Sequence replacements in a minibinder for ribosomal-protein-alanine N-acetyltransferase

The target, ribosomal-protein-alanine N-acetyltransferase from an Acetobacteraceae bacterium: MILKSEVEKEKRIMRPICMAHVPLLALIDEKCFASDLCWSADLFRSVLETGGWGEFLMLAEMPIGFYLCRSVAGETEILTLGILPEFQGKGLGKYLMESLFKGAKSYKAEEIFLEVEESNFAARRLYQNSGFKILGRRADYYGKGRDAFVMGFRPVWPE

The starting binder: VRKLFEEKKKKDKKKKKDKKDDKEKRTEKKIKELKEAVKKEDDLEILEEQYREVKFLVKLLEGDGDLSDKIRKLLKEVLKVIKKKLKKLKKKKK

In silico complex, binder last:
């Protein structure tokens, strides 16, 4: 049982995702995304096997969120980012993004990209506040009438 | 955010009942995959993490009212397997 007030007081830890975590990750994913958007455990495994990287967001040793990225030749793509519904709206998305940027810096990212559903205003605001801007739109990407924005960010890494 | 890979959107039917049954079957499959992964895992620290995480999943699913008797039974089986393996592995370390 997790008390909501404990979220603000608990130590936030980022834990790298490895292959052993894939079955757990797939179960958490089901709580974060609608059934037509869920990834299978096999898909998570494939992403990690082909050089994907990411972290769990841990609160009190419990995985309550995650992100996965792929990096090639100075480009980093955010493939997925999710926080359990019970923990949304508490500033944890910003914390996730900060850790993601540290990882992207280590991969020497010159540009970071993502796709986000047009109607996902909370996620779009998180990315805009993190420096992302809309670069384009993909019609019907998530299904008929469900467009995606392509958002991008060109970081200037501090020393 | 969710990147789509080799995806063809299935044509929807809008029966909520059918949608819920499909979700339970997906969850069931993933728990069975977790059980098999636990059986093959020999790293003590990973198994200890998995034990805590599965206990968390039980609480998470009970809180949503999503936890059927079948799903609860499967998760308890995973916990039993992990606990048995932890006991065995700790003996070998001596």
């Amino acid at each position: 049982m997790i008390l909501k007030s404990e979220v603000e007081k608990e130590k936030r830890i980022m834990r790298p995702i490895c292959m052993a975590h894939v079955p757990l990750l797939a179960l958490i994913d089901e709580k974060c995304f609608a059934s037509d958007l869920c990834w299978s455990a096999d898909l998570f495994r494939s992403v990690l096997e082909t050089g994907g990287w990411g972290e769990f967001l841990m609160l009190a040793e419990m995985p309550i969120g995650f992100y996965l990225c792929r990096s090639v030749a100075g480009e980093t793509e955010i493939l997925t980012l999710g926080i359990l519904p019970e923990f949304q709206g508490k500033g944890l998305g910003k914390y996730l993004m900060e850790s993601l940027f540290k990882g992207a810096k280590s991969y020497k990212a010159e540009e970071i990209f993502l796709e986000v559903e047009e109607s996902n205003f909370a996620a779009r605001r998180l990315y805009q506040n993190s420096g992302f801007k809309i670069l384009g739109r993909r019609a019907d990407y998530y299904g008929k009438g469900r467009d995606a924005f392509v958002m991008g960010f060109r970081p200037v890494w501090p020393e | 955010v969710r990147k789509l890979f080799e995806e063809k959107k299935k044509k929807d039917k809008k029966k909520k009942k059918d949608k819920k049954d499909d979700k339970e079957k997906r969850t069931e499959k993933k728990i069975k995959e977790l059980k098999e992964a636990v059986k093959k895992e020999d790293d003590l620290e990973i198994l200890e993490e998995q034990y805590r995480e599965v206990k968390f999943l039980v609480k998470l699913l009970e809180g949503d009212g999503d936890l059927s008797d079948k799903i609860r039974k499967l998760l308890k089986e995973v916990l039993k397997v992990i606990k048995k393996k932890l006991k065995k592995l700790k003996k070998k370390k001596k």

All structures and outcomes here are computed predictions, and none is measured.

What would you expect if F56L were applied to the binder? Expect much weaker predicted binding. F56, in the binder's second helix, rests against target M62, P63, I64 and L84. With leucine, the binder cannot be placed reliably. This hydrophobic patch probably needs the broad aromatic ring to cover it.

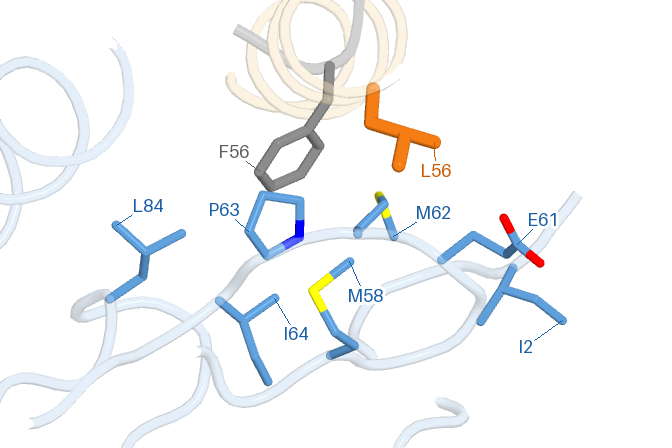
F56L near target M62, P63, I64 and L84, with the old side chain gray, the new one orange and target residues blue. Here and below, any dashes link polar atoms that lie close in one sampled model; the text counts only contacts that most of the models share.

Suppose E49K+E53R were present. Would the binder become poorer? Yes, it is predicted to. Both glutamates, in the second helix, form salt bridges with target R15, and E53 also touches target L24 and P63. The variant has no dependable bound structure. Two positive charges facing an arginine plausibly turn attraction into repulsion, though neither replacement is tested alone.

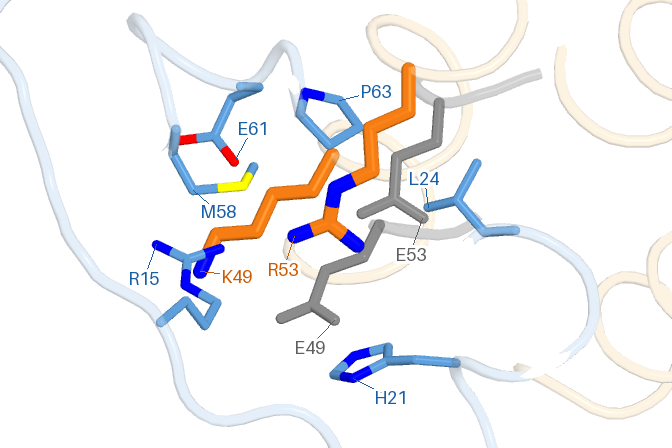
E49K+E53R near target R15, H21, L24 and P63.

Is the I31M+I46V variant predicted to strengthen or weaken binding? To weaken it. I31 in the first helix meets target L27, and I46 in the second meets target A20. The variant's placement is uncertain. A more flexible methionine or a shorter valine may fit less snugly, but their effects cannot be separated.

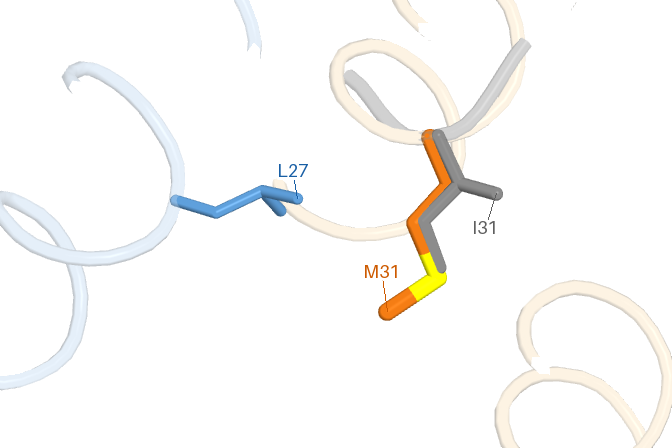
I31M beside target L27.

Say whether K3V hurts or helps predicted binding. It helps, and becomes the running best. K3, in the binder's N-terminal loop, forms salt bridges with target E77 and E115 but also lies near the positive R70 and R138. The binder shifts, and V3 settles against target L81, A123 and Y127, with a backbone hydrogen bond to N120. Binder V1 trades hydrogen bonds to target T80 and L81 for ones to Y141 and Y142. Relief from charge repulsion may contribute, though the rearrangement clouds the cause.

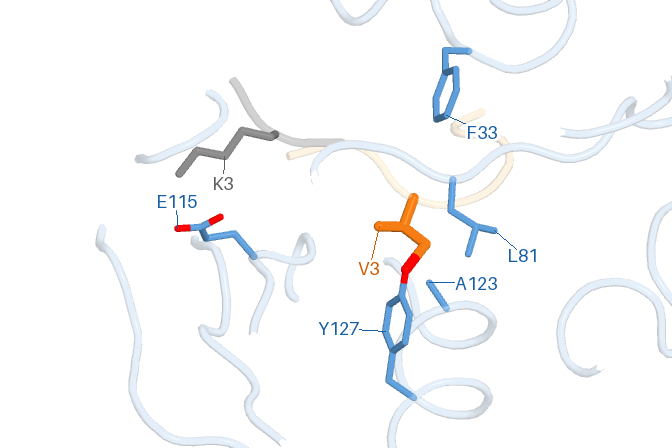
K3V near target L81, A123 and Y127, with the old binder overlaid on the new pose.

What would you expect from adding K8M to the running best? Expect weaker binding in the model, so K8 stays. This loop lysine only grazes target R146. Methionine reaches target W39, but the binder moves and its D64 loses packing against target K31. The new hydrophobic contact may not repay that disturbance.

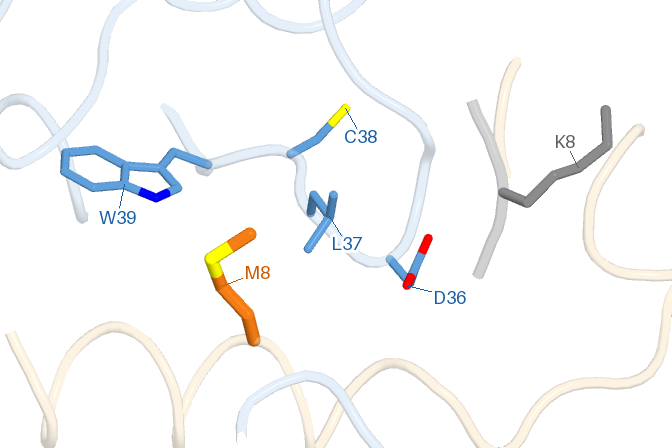
K8M near target L37, C38 and W39, with the old binder overlaid on the new pose.

Suppose K10E+Q50L were present. Would the binder become poorer? No, it is predicted to be far better, and both replacements carry forward. Loop position 10 has no lasting target contact with either residue. In the second helix, Q50 only brushes target A20, whereas L50 lies against target H21. As the binder shifts, its K30 gains a hydrogen bond to the backbone of target W39, and its E33 meets target P23. Leucine covering the histidine ring is an appealing explanation, but the pair shares the credit.

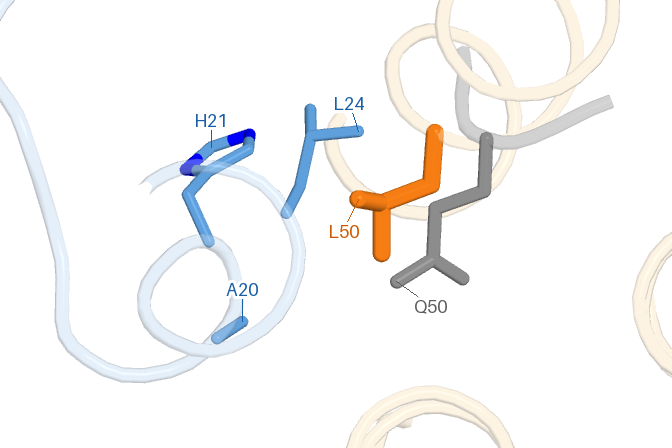
Q50L near target A20, H21 and L24.

Is R2M+E7D predicted to strengthen or weaken binding? Neither, and the running best stands. Binder R2 makes a salt bridge with target D29, hydrogen bonds to L37 and T80, and contacts with F33 and W39. Binder E7 skims target Q88. In the shifted complex neither new residue holds a contact, which suggests that these loop interactions are dispensable.

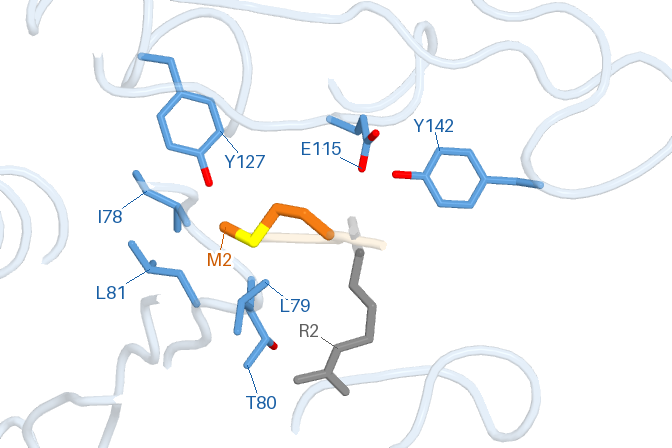
R2M near target L79, T80, L81 and Y142.

Say whether F56M hurts or helps predicted binding. It hurts greatly and is discarded. The ring's contacts with target M62, P63 and L84 give way to a complex that cannot be modelled with confidence. Methionine and leucine are both hydrophobic, so the size and flat shape of phenylalanine probably matter.

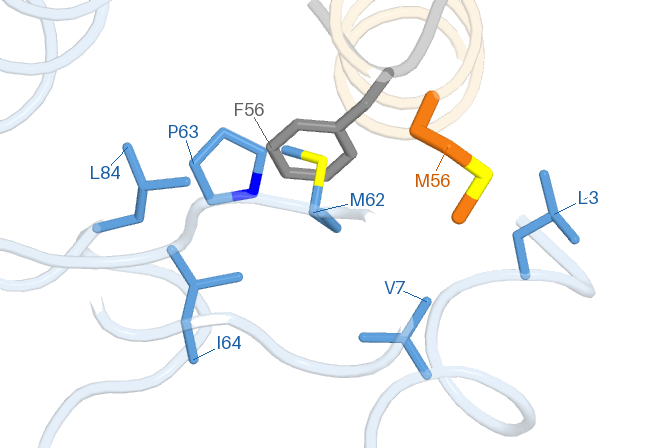
F56M near target M62, P63, I64 and L84.

What would you expect if L4K were applied? Expect roughly unchanged predicted binding, so L4 remains. This loop leucine lightly touches target F33, L81 and N120. After a shift, lysine lies along target W39 and L79 and hydrogen-bonds to the L79 backbone. The loop appears to have several comparable resting places.

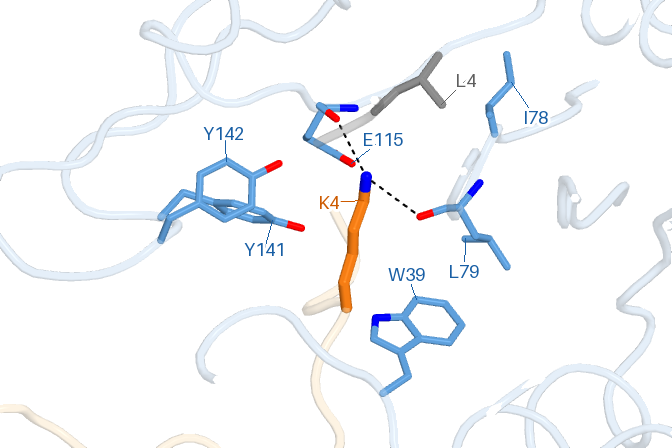
L4K near target W39 and L79, with the old binder overlaid on the new pose.

Suppose R2I were present. Would the binder become poorer? Yes, according to the prediction, and R2 stays. Isoleucine gives up the arginine's salt bridge and hydrogen bonds for glancing contact with target L79, T80 and Y142, while binder A37 loses touch with target P23. R2M+E7D sheds the same arginine contacts without penalty, so their loss alone does not explain this result.

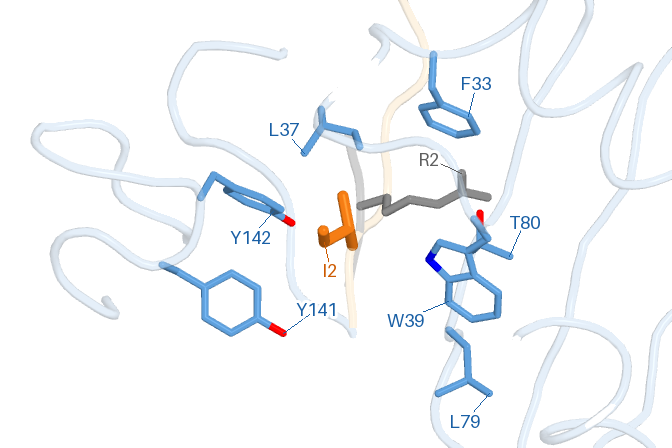
R2I near target W39, L79, T80 and Y142.

Is V3E predicted to strengthen or weaken binding? Neither, so V3 is retained. In the running best, valine now only grazes target L81, E117 and Y142, and glutamate finds no stable partner. The earlier gain may therefore owe more to removing lysine than to adding valine.

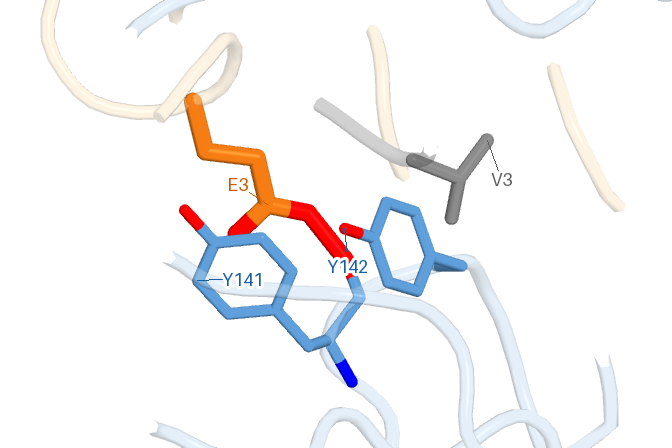
V3E near target Y141 and Y142, with the old binder overlaid on the new pose.

Say whether G63K hurts or helps predicted binding. It helps, and joins the running best. G63, near the end of the second helix, makes no persistent target contact. Lysine reaches target M1, although binder K30 loses its hydrogen bond to the target W39 backbone. The long side chain may extend the interface, and lysine generally favors a helix more than glycine does.

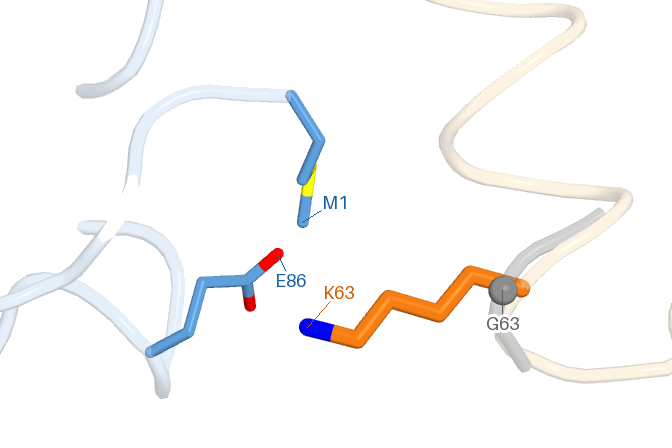
G63K near target M1 and E86.

What would you expect from V1Y+R2H? Expect about the same predicted binding, leaving the running best in place. Binder V1 rests on target L79, and R2 by now only brushes target W39, L79 and T80. Tyrosine skims target Q88 and G89, while histidine has no regular partner. Neither ring seems to find a pocket.

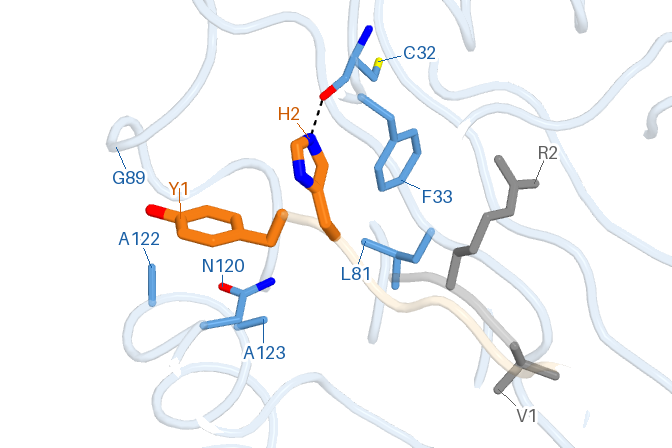
V1Y+R2H near target F33, L81 and G89, with the old binder overlaid on the new pose.

Suppose E6D were present. Would the binder become poorer? No, it is modelled as about equally good, and E6 stays. The loop glutamate lies against target N120. The shorter aspartate only grazes target C32 and Q88, while binder K30 regains its bond to the target W39 backbone. These small changes seem to matter little.

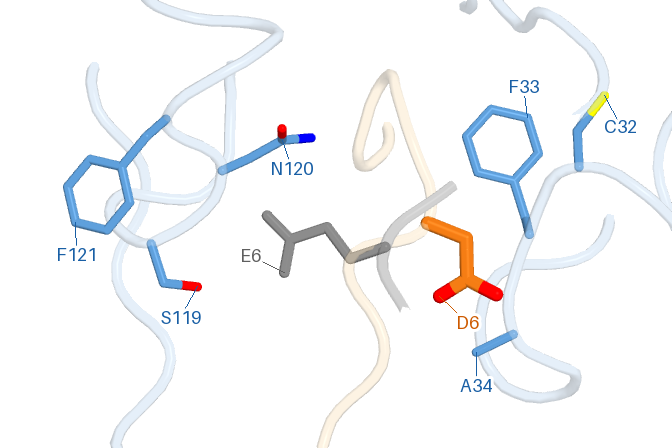
E6D near target C32, F33 and N120.

Is K30W predicted to strengthen or weaken binding? To weaken it sharply, so K30 is kept. This first-helix lysine lies across target A26, L27 and E30 and forms a salt bridge with E30. Tryptophan keeps the packing and adds target S40 and A41, but cannot pair charges. Binder T27 and E49 lose hydrogen bonds to target E30 and H21 respectively, and binder I31 leaves target L27. New salt bridges, from binder R26 to target E30 and binder E33 to target R45, apparently cannot offset the lost charge pair and the disruption from a bulky ring.

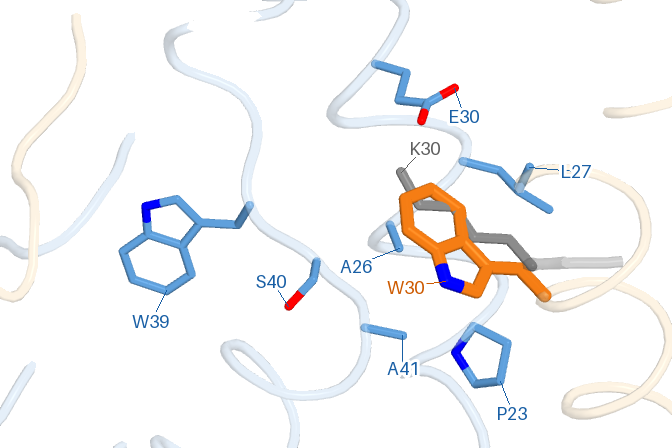
K30W near target A26, L27, E30, S40 and A41.

Say whether V1A hurts or helps predicted binding. It does neither, and V1 remains. Alanine keeps valine's contact with target L79, touches E115 and makes a backbone hydrogen bond to Y142. Binder K30 also recovers its bond to the target W39 backbone. Side-chain size at this terminus appears unimportant.

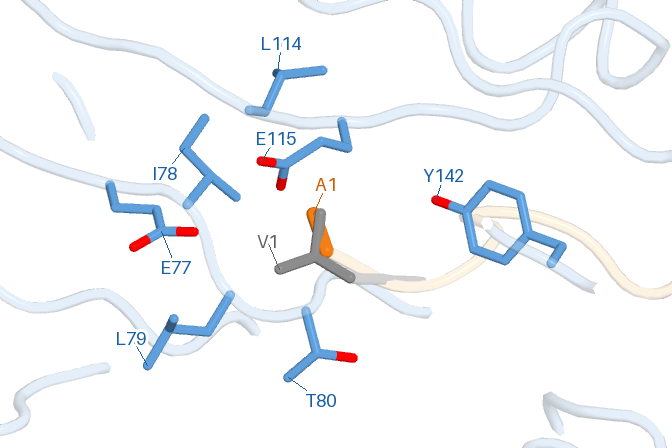
V1A near target L79, E115 and Y142.

The best design overall carries K3V+K10E+Q50L+G63K and is predicted to bind far better than the start, with a confidently modelled interface: VRVLFEEKKEKDKKKKKDKKDDKEKRTEKKIKELKEAVKKEDDLEILEELYREVKFLVKLLEKDGDLSDKIRKLLKEVLKVIKKKLKKLKKKKK

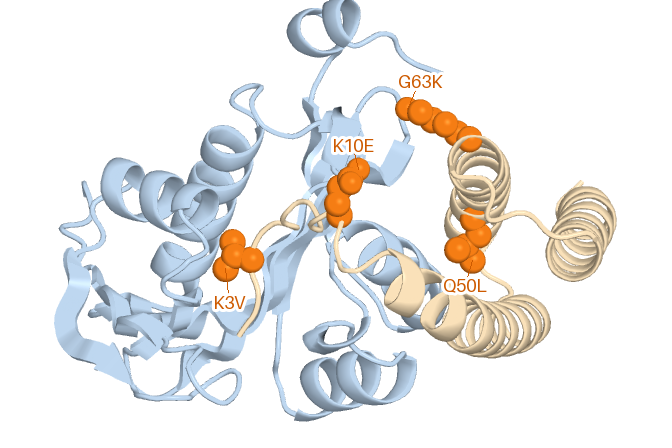
The final complex, with the target pale blue, the binder pale orange and side chains that differ from the start as orange spheres.

The predictions favor an interface carried by the binder's two helices. They want phenylalanine at 56 against target M62, P63 and L84, lysine at 30 beside target E30, and lysine over glycine at 63, reaching target M1. On evidence from paired replacements, they also favor acidic residues at 49 and 53 facing target R15, isoleucines at 31 and 46, and leucine at 50 against target H21 together with glutamate at 10. Binder L57, L60, L61, D64 and D66 add packing and salt bridges around target L27, K31 and L84, but are untested. The N-terminal loop is more tolerant, although K3, M8 and I2 are disfavored. Above all, the predictions argue against leucine or methionine at 56, tryptophan at 30, and a pair of positive charges opposite target R15.